Reading the interface of a nanobody against an archaeal tRNA intron endonuclease domain

The starting design is a 124-residue nanobody (VHH) that sits on a tRNA intron endonuclease catalytic domain-containing protein from Candidatus Marsarchaeota, mostly through CDR3.

Target sequence: MSSTLKDFWSIYSIYADLTDQGKKVAYDDELGCILQIKGEKRGYVPLSYDRPLTLKALVEKAKKLEELGWIAVLAIVDEHGTVTYYSVNTRPPSLELLN

Starting nanobody: QVQLVESGGGSVQAGGSLRLSCAASGSTSIIRLMAWFRQAPGKGREGVAVISSGTDYGDAVKGRFTISQDNAKNTLYLQMNSLKPEDTAMYYCAASSVILFDPRDFSEELFRYWGQGTQVTVSS

The predicted pose of the binder on its target:
Amino acid sequence: MSSTLKDFWSIYSIYADLTDQGKKVAYDDELGCILQIKGEKRGYVPLSYDRPLTLKALVEKAKKLEELGWIAVLAIVDEHGTVTYYSVNTRPPSLELLN
Amino acid sequence: QVQLVESGGGSVQAGGSLRLSCAASGSTSIIRLMAWFRQAPGKGREGVAVISSGTDYGDAVKGRFTISQDNAKNTLYLQMNSLKPEDTAMYYCAASSVILFDPRDFSEELFRYWGQGTQVTVSS
């Protein structure tokens, strides 16, 4: 499957998982993130498990989300479409598993 | 960067009509969603109408207001019929790069671009 199709499948997997949890979400095409409407204002950065992400790139995305008022969450989609969520700390950079 | 400018506000007697316009300029290709919000004195800002692939309306205005847009001119409209004194408010045009799958989920926090507003006053 092409990388573009895998990107769409990753976004859809996260959307479906969050919706199954009863959360209201939308996709921000400019930010490339899924945003939680109402409740805790989480912004989900999608990542397929098989793609690289530098810590610098993640921290920059997280800071952008925080500037806009969103809590940054990394959402990793595995090969089966299962999503795992991590809060993104920027000082110091670190990830904390959510749930 | 997107700029939004509202026009068409004014004073009207109850039962009357007004048509608001919102001109979008700048990086308009990023816009996926547009809406009208309003704020009455001493109250919070509330959603009036939203348009994307579909439309939705706040309960207080359903059947009286119609949102529409002219894609060729990047212009958003709000036709307001059967106006009531409780429709008196500052009306704001708003735009977002957010894709909503259900227009009923629109809310203020999804919009990053806002106009300065146009006043609508409805006298009894």
């Amino acid at each position: 499957m092409s990388s573009t199709l895998k990107d769409f499948w990753s976004i859809y997997s996260i959307y479906a998982d969050l919706t199954d949890q009863g959360k209201k979400v939308a996709y921000d095409d400019e930010l490339g993130c899924i945003l939680q409407i109402k409740g805790e204002k989480r912004g989900y950065v999608p990542l397929s498990y098989d793609r690289p992400l530098t810590l610098k790139a993640l921290v920059e995305k997280a800071k952008k989300l925080e500037e806009l008022g969103w809590i940054a969450v990394l959402a990793i989609v595995d090969e089966h479409g299962t999503v795992t969520y991590y809060s993104v700390n920027t000082r110091p950079p670190s990830l904390e598993l959510l749930n | 960067q997107v700029q939004l400018v509202e026009s068409g506000g004014g004073s009207v007697q109850a039962g009357g009509s007004l048509r608001l316009s919102c001109a979008a300029s700048g990086s308009t290709s990023i816009i996926r969603l547009m809406a009208w919000f309003r704020q009455a004195p001493g109250k919070g800002r509330e959603g009036v109408a939203v348009i994307s692939s579909g439309t939705d309306y706040g309960d207080a205005v359903k059947g009286r207001f119609t949102i529409s847009q002219d894609n060729a001119k990047n212009t958003l409209y709000l036709q307001m019929n059967s106006l009531k004194p409780e429709d008196t408010a500052m009306y704001y045009c708003a735009a977002s790069s957010v894709i909503l799958f259900d227009p009923r989920d629109f809310s203020e926090e999804l919009f990053r671009y806002w106009g300065q507003g146009t006043q609508v006053t409805v006298s009894s």

The structures and binding outcomes here are all model predictions, so experiments could show something different. Numbering is sequential along each chain and follows no antibody scheme.

In CDR3, S97 and I99 make backbone hydrogen bonds with target D29 and Y27, and V98 rests on target D28. The target's acidic stretch of D28, D29 and E30 also draws polar contacts from the side chains of S97, R112, Y113 and, from CDR1, R32. Elsewhere, F101 lies on target Y15, D105 pairs with target K24, L110 rests on target I37, and E109 reaches target K38, K41 and W70.

1. The first replacement is D105L, at an aspartate that lies against target K24 and forms a salt bridge with it. D105L is expected to leave binding about as it is, so the starting design stays. The leucine packs against target K24 and I37, and that nonpolar contact may make up for the lost charge pair.

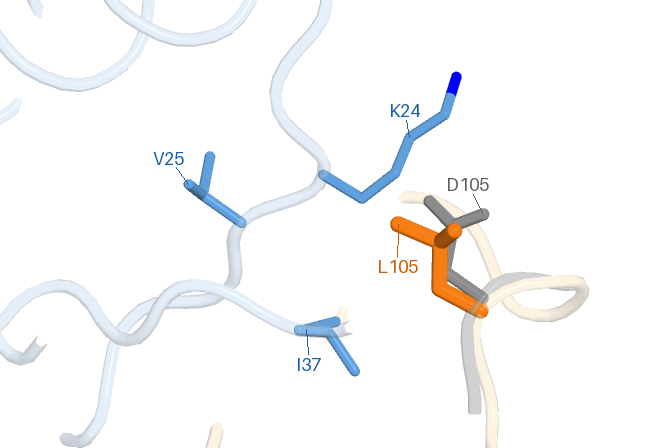
D105L near target K24, V25 and I37, with the old side chain gray, the new one orange and target residues blue. In every panel, a dashed line is a polar contact in that particular model; some don't hold up in repeat predictions, and the text doesn't count them.

2. Next is S107Y/R112L/Y113A. S107 grazes target I37, R112 forms salt bridges with target D28 and E30 and leans on L68, and Y113 hydrogen-bonds to target E30. The effect on binding is a probable impairment, and the design is dropped. Y107 packs against target I37 and K38, but L112 and A113 make no lasting contact. S97 also loses its hydrogen bond to target E30, and E109 leaves target K41. Stripping polar partners from the acidic stretch is a likely cause, though the replacements are not tested separately.

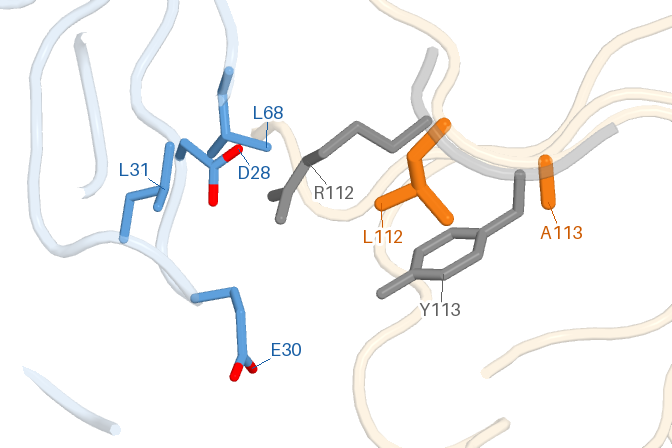
R112L and Y113A beside target D28, E30, L31 and L68.

3. I99V/R112Y/Y113S changes the same arginine and tyrosine, plus the isoleucine whose backbone bonds to target Y27. Relative to the starting design, predicted binding is essentially unchanged, and nothing is carried forward. V99 keeps the backbone bond and Y112 hydrogen-bonds to target D28 and W70, while S113 and the S97 side chain no longer bond to target E30. The comparison with design 2 suggests that a large polar residue at 112 can stand in for arginine.

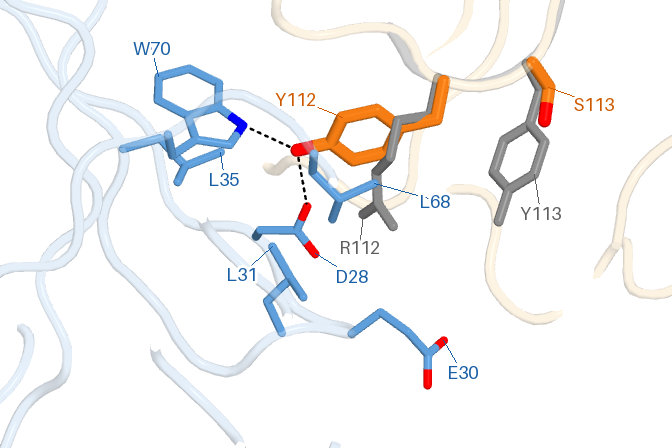
R112Y and Y113S with target D28, E30, L31, L35, L68 and W70.

4. F101P replaces the phenylalanine lying on Y15, in a target helix. When it is applied, binding should strengthen, and this becomes the best design so far. Proline packs on the same tyrosine, so the contacts do not explain the gain. Its ring restricts the backbone, which may help hold CDR3 in a shape that fits.

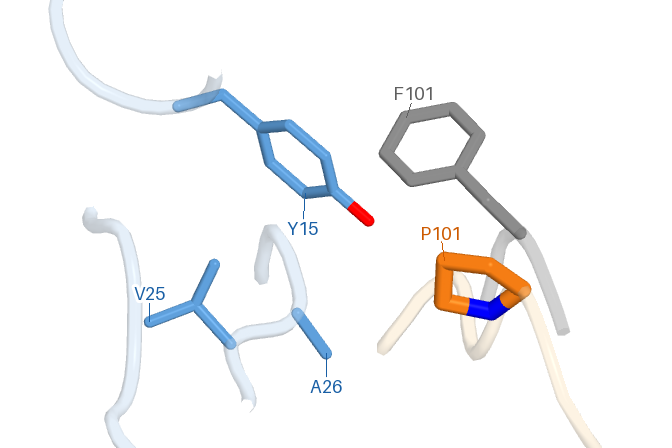
F101P next to target Y15, V25 and A26.

5. D102S changes an aspartate that only brushes target K24. With D102S, the binder is predicted to grip the target less well, so D102 stays. The serine has no stable contact, and D105 loses the packing on target I37 that it has in the best design so far. The aspartate may offer a loose attraction to the lysine or support the loop's shape.

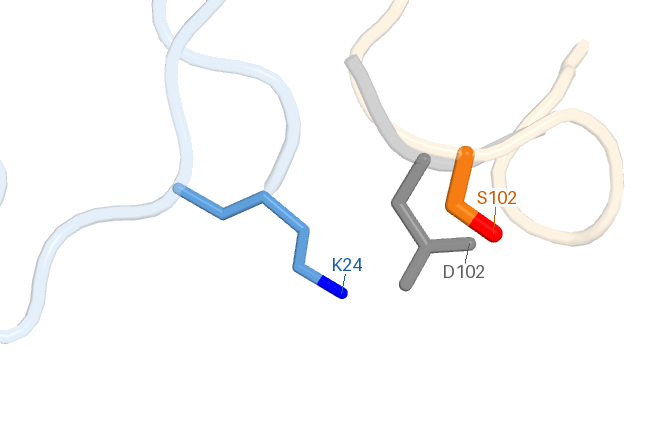
D102S near target K24.

6. S97V/L100V/P101Y comes next. S97 hydrogen-bonds to target D28 and E30 and to the D29 backbone, L100 skims target A26 and I37, and P101 sits on target Y15. Introduced into the best design so far, the set produces a large predicted loss in binding and is discarded. No reliable pose emerges, so new contacts cannot be read. Losing the serine hydroxyl and the proline could both matter.

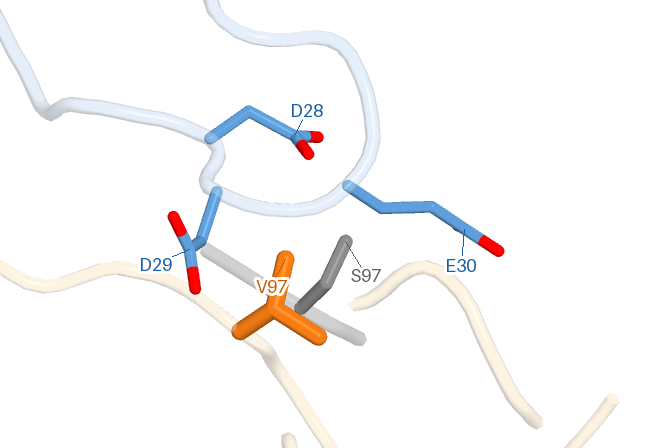
S97V at target D28, D29 and E30.

7. In R32K/R104K/S107T, R32 starts with a salt bridge to target D29, R104 has no regular contact, and S107 lightly touches target I37. The set is expected to improve binding, and it becomes the best design so far. K32 packs on target D29 without the salt bridge, while K104 and T107 make no persistent contact. Nothing in these contacts accounts for the gain, and no one replacement can be credited.

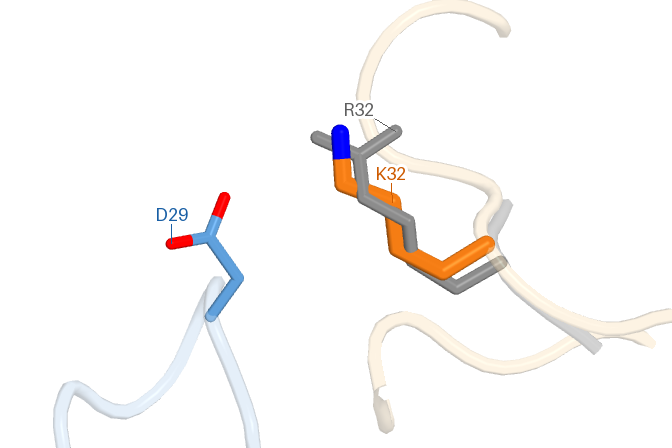
R32K beside target D29.

8. V98A/P103L/D105L changes a valine resting on target D28, a proline with no settled contact, and the aspartate that pairs with target K24 and packs on it and I37. The result is a probable improvement in binding, and all three are carried forward. A98 still touches target D28, L103 stays off the target, and L105 lies against target K24 and K38. T107 and E109 now pack on target I37, and E109 regains its hydrogen bond to the K38 backbone. The loop seems to seat better here. D105L alone was neutral in design 1, so the gain probably depends on its companions or the changed background.

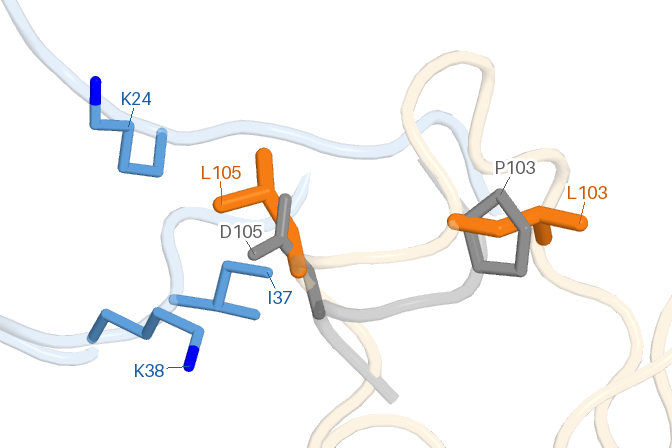
D105L and P103L near target K24, I37 and K38.

9. I30R/P101F/E109W involves CDR1 residue I30, which grazes target E30, and P101, now only lightly touching target Y15. E109 packs on target I37 and W70 and bonds to the K38 backbone. Relative to the best design so far, predicted binding deteriorates sharply, and the design is dropped. Yet R30 forms a salt bridge with target D29, F101 packs on target Y15, and W109 spreads over target I37, K38, G39, K41 and W70. More contact is no guarantee of a better design. Losing the K38 backbone bond and undoing the proline from design 4 are both plausible costs.

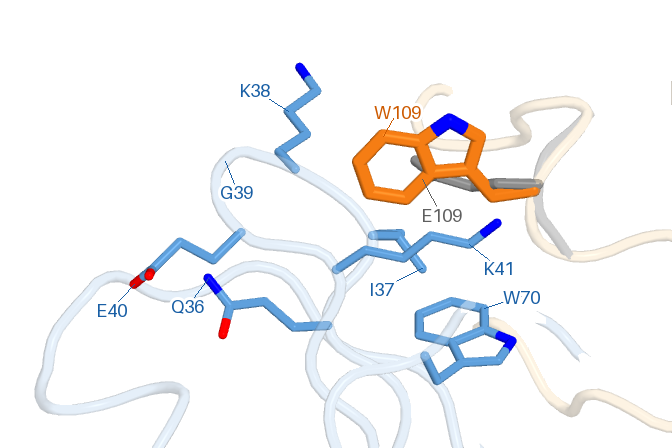
E109W against the target loop from Q36 to K41, with target W70.

10. S53D changes a CDR2 serine that has no regular contact with the target. When it is applied, predicted binding stays about the same, and the serine is kept. The aspartate makes no contact either, so the position probably lies outside the interface.

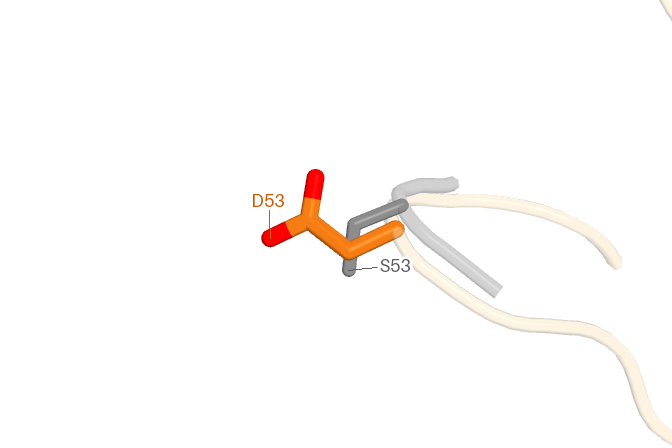
S53D, with no target residue close enough to be drawn.

11. I30Q/S97L/R112F changes the isoleucine near target E30, the serine bonded into the acidic stretch, and the arginine that pairs with target D28 and E30 while lying on L31 and L68. With these, the binder is predicted to grip the target far worse, and they are not kept. The complex has no dependable pose. Leucine and phenylalanine offer carboxylates no hydrogen bonds, which is a reasonable guess at the cause.

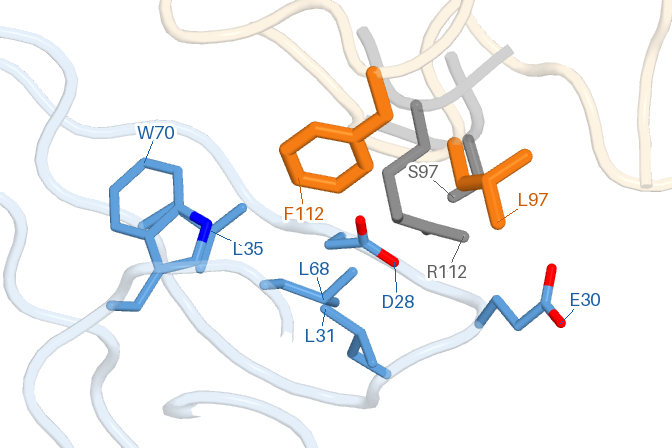
R112F and S97L with target D28, E30, L31, L35, L68 and W70.

12. S97G/L100P/Y113D changes S97 again, along with L100, now packed on target A26, and Y113, the hydrogen-bond partner of target E30. The set produces a large predicted loss in binding and is discarded. The binder cannot be placed with confidence. Glycine removes the hydroxyl, proline may distort the backbone beside the target strand, and aspartate could repel target E30, but these effects cannot be separated.

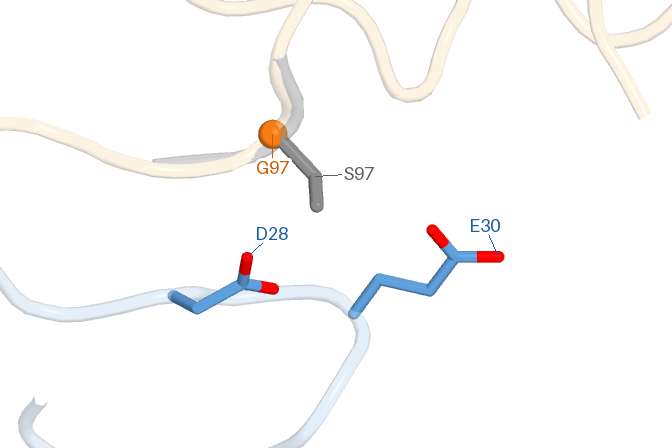
S97G near target D28 and E30, with the variant laid onto the earlier design's pose.

13. Y113R alone replaces the tyrosine that hydrogen-bonds to target E30. It is expected to improve binding and gives the new best design so far. The arginine forms a salt bridge with that glutamate, while A98 loses its packing on target D28. A charged partner probably suits this acidic loop better than a neutral hydroxyl does.

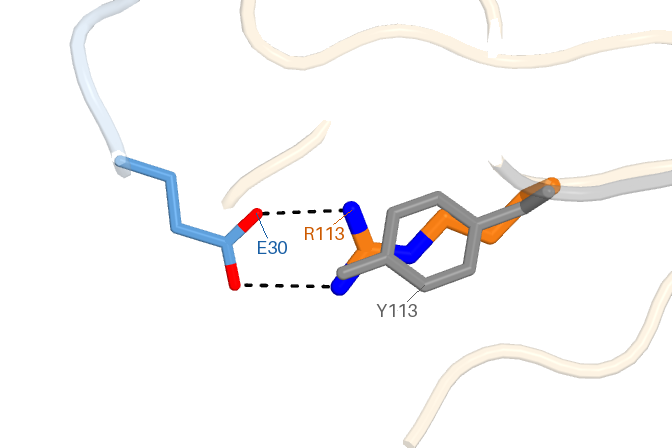
Y113R beside target E30.

14. K32R/K104R/R113Y restores three starting residues. K32 rests on target D29, K104 skims target K38, and R113 pairs with target E30. The effect on binding is a probable impairment, so the best design so far stands. R32 regains its salt bridge with target D29, R104 still only skims target K38, and Y113 returns to a hydrogen bond. Given design 13, giving up R113 likely explains at least part of the loss.

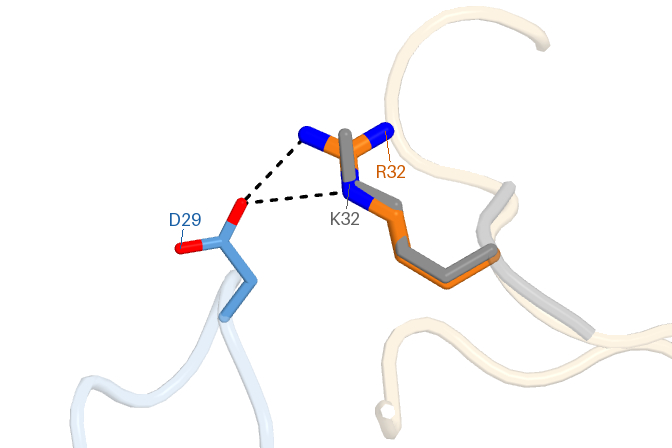
K32R beside target D29.

15. S97T adds a methyl group to the serine that bonds with target D28, D29 and E30. Relative to the best design so far, predicted binding holds steady, and serine stays. Threonine keeps the bonds to target D28 and the D29 backbone, and packs on E30 without hydrogen-bonding to it. A98 regains contact with target D28. A small hydroxyl side chain seems to be enough here.

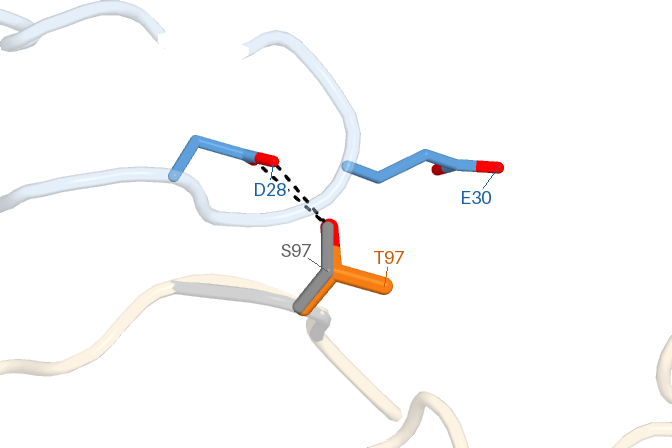
S97T at target D28 and E30.

16. S97Y puts a large aromatic ring at the same serine in the acidic stretch. When it is applied, binding should weaken, and the design is dropped. Tyrosine keeps the backbone bond to target D29 and packs on E30, but makes neither of serine's side-chain hydrogen bonds. R113 loses its salt bridge, E109 loses its bond to target K38, and R112 comes close to the like-charged target K64, although K32 gains a salt bridge with target D29. The ring's bulk probably shifts the whole loop.

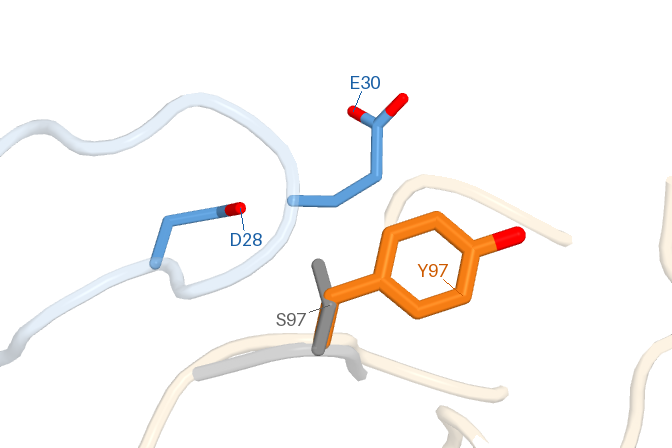
S97Y at target D28 and E30.

17. S97R/L100H/P101L replaces that serine together with the residues packed on target A26 and Y15. With this set, the binder is predicted to grip the target far worse, and it is not kept. No trustworthy pose is found. Arginine complements the local charge but may be too large for position 97, and the other replacements could be just as disruptive.

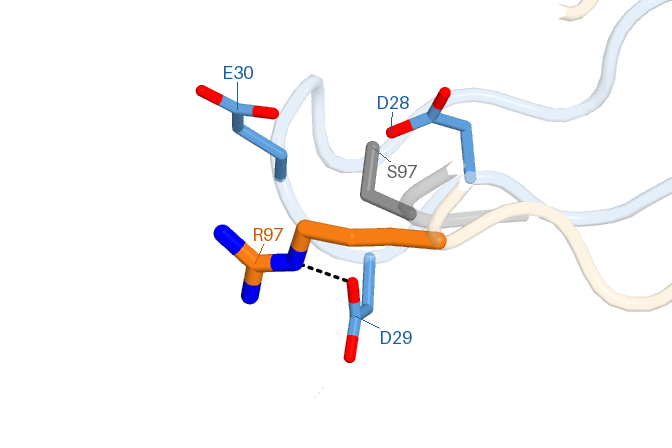
S97R at target D28, D29 and E30.

18. S97T/L100I/R113K makes conservative changes to the serine in the acidic stretch, the leucine on target A26 and the arginine paired with target E30. The set produces a large predicted loss in binding and is discarded. T97 bonds as in design 15, I100 still packs on target A26, K113 keeps the salt bridge, and K32 gains one with target D29, so the contacts do not explain the drop. Since S97T alone was neutral, suspicion falls on L100I, R113K or the combination.

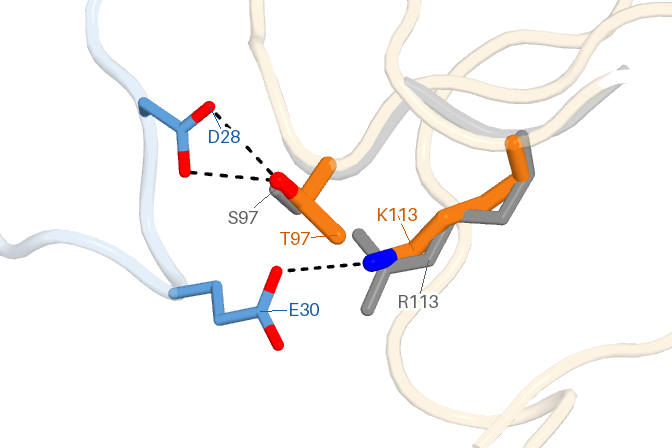
S97T and R113K beside target D28 and E30.

The best design overall is design 13, which carries R32K/V98A/F101P/P103L/R104K/D105L/S107T/Y113R. It is predicted to bind far better than the start, and its modelled interface is confident.

Final nanobody: QVQLVESGGGSVQAGGSLRLSCAASGSTSIIKLMAWFRQAPGKGREGVAVISSGTDYGDAVKGRFTISQDNAKNTLYLQMNSLKPEDTAMYYCAASSAILPDLKLFTEELFRRWGQGTQVTVSS

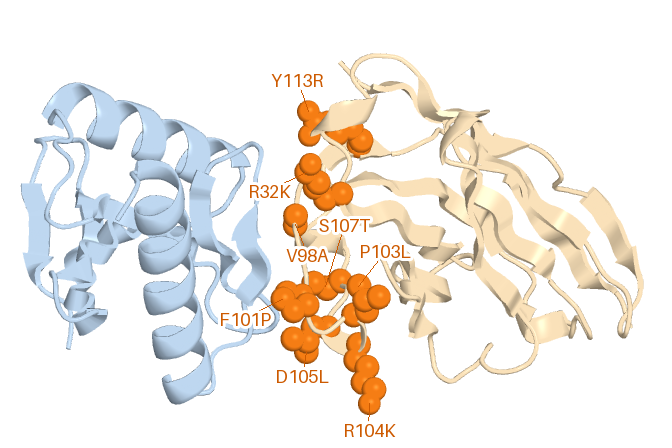
The final complex, with the target pale blue, the binder pale orange and the side chains that differ from the start as orange spheres.

For this target, the predictions favor a CDR3 that makes backbone bonds to target Y27 and D29 and surrounds target D28 and E30 with polar partners. That means a small hydroxyl residue, serine or threonine, at 97 and arginine at 113. Arginine also suits 112, though tyrosine was tolerated in one combination. The predictions further favor proline at 101 against target Y15, and an acidic residue at 102 near target K24. In the best design, L105, T107, E109 and L110 cover the patch around target K24, I37 and K38, with E109 bonded to the K38 backbone, and K32 rests on target D29. Leucine at 100, on target A26, is worth keeping: every design that changed it fared far worse, although each also changed position 97.

The predictions argue against bulk at 97 and against combinations that leave the acidic stretch facing nonpolar or acidic side chains. They also caution against assuming that extra contacts will help, or that conservative replacements are harmless when made together.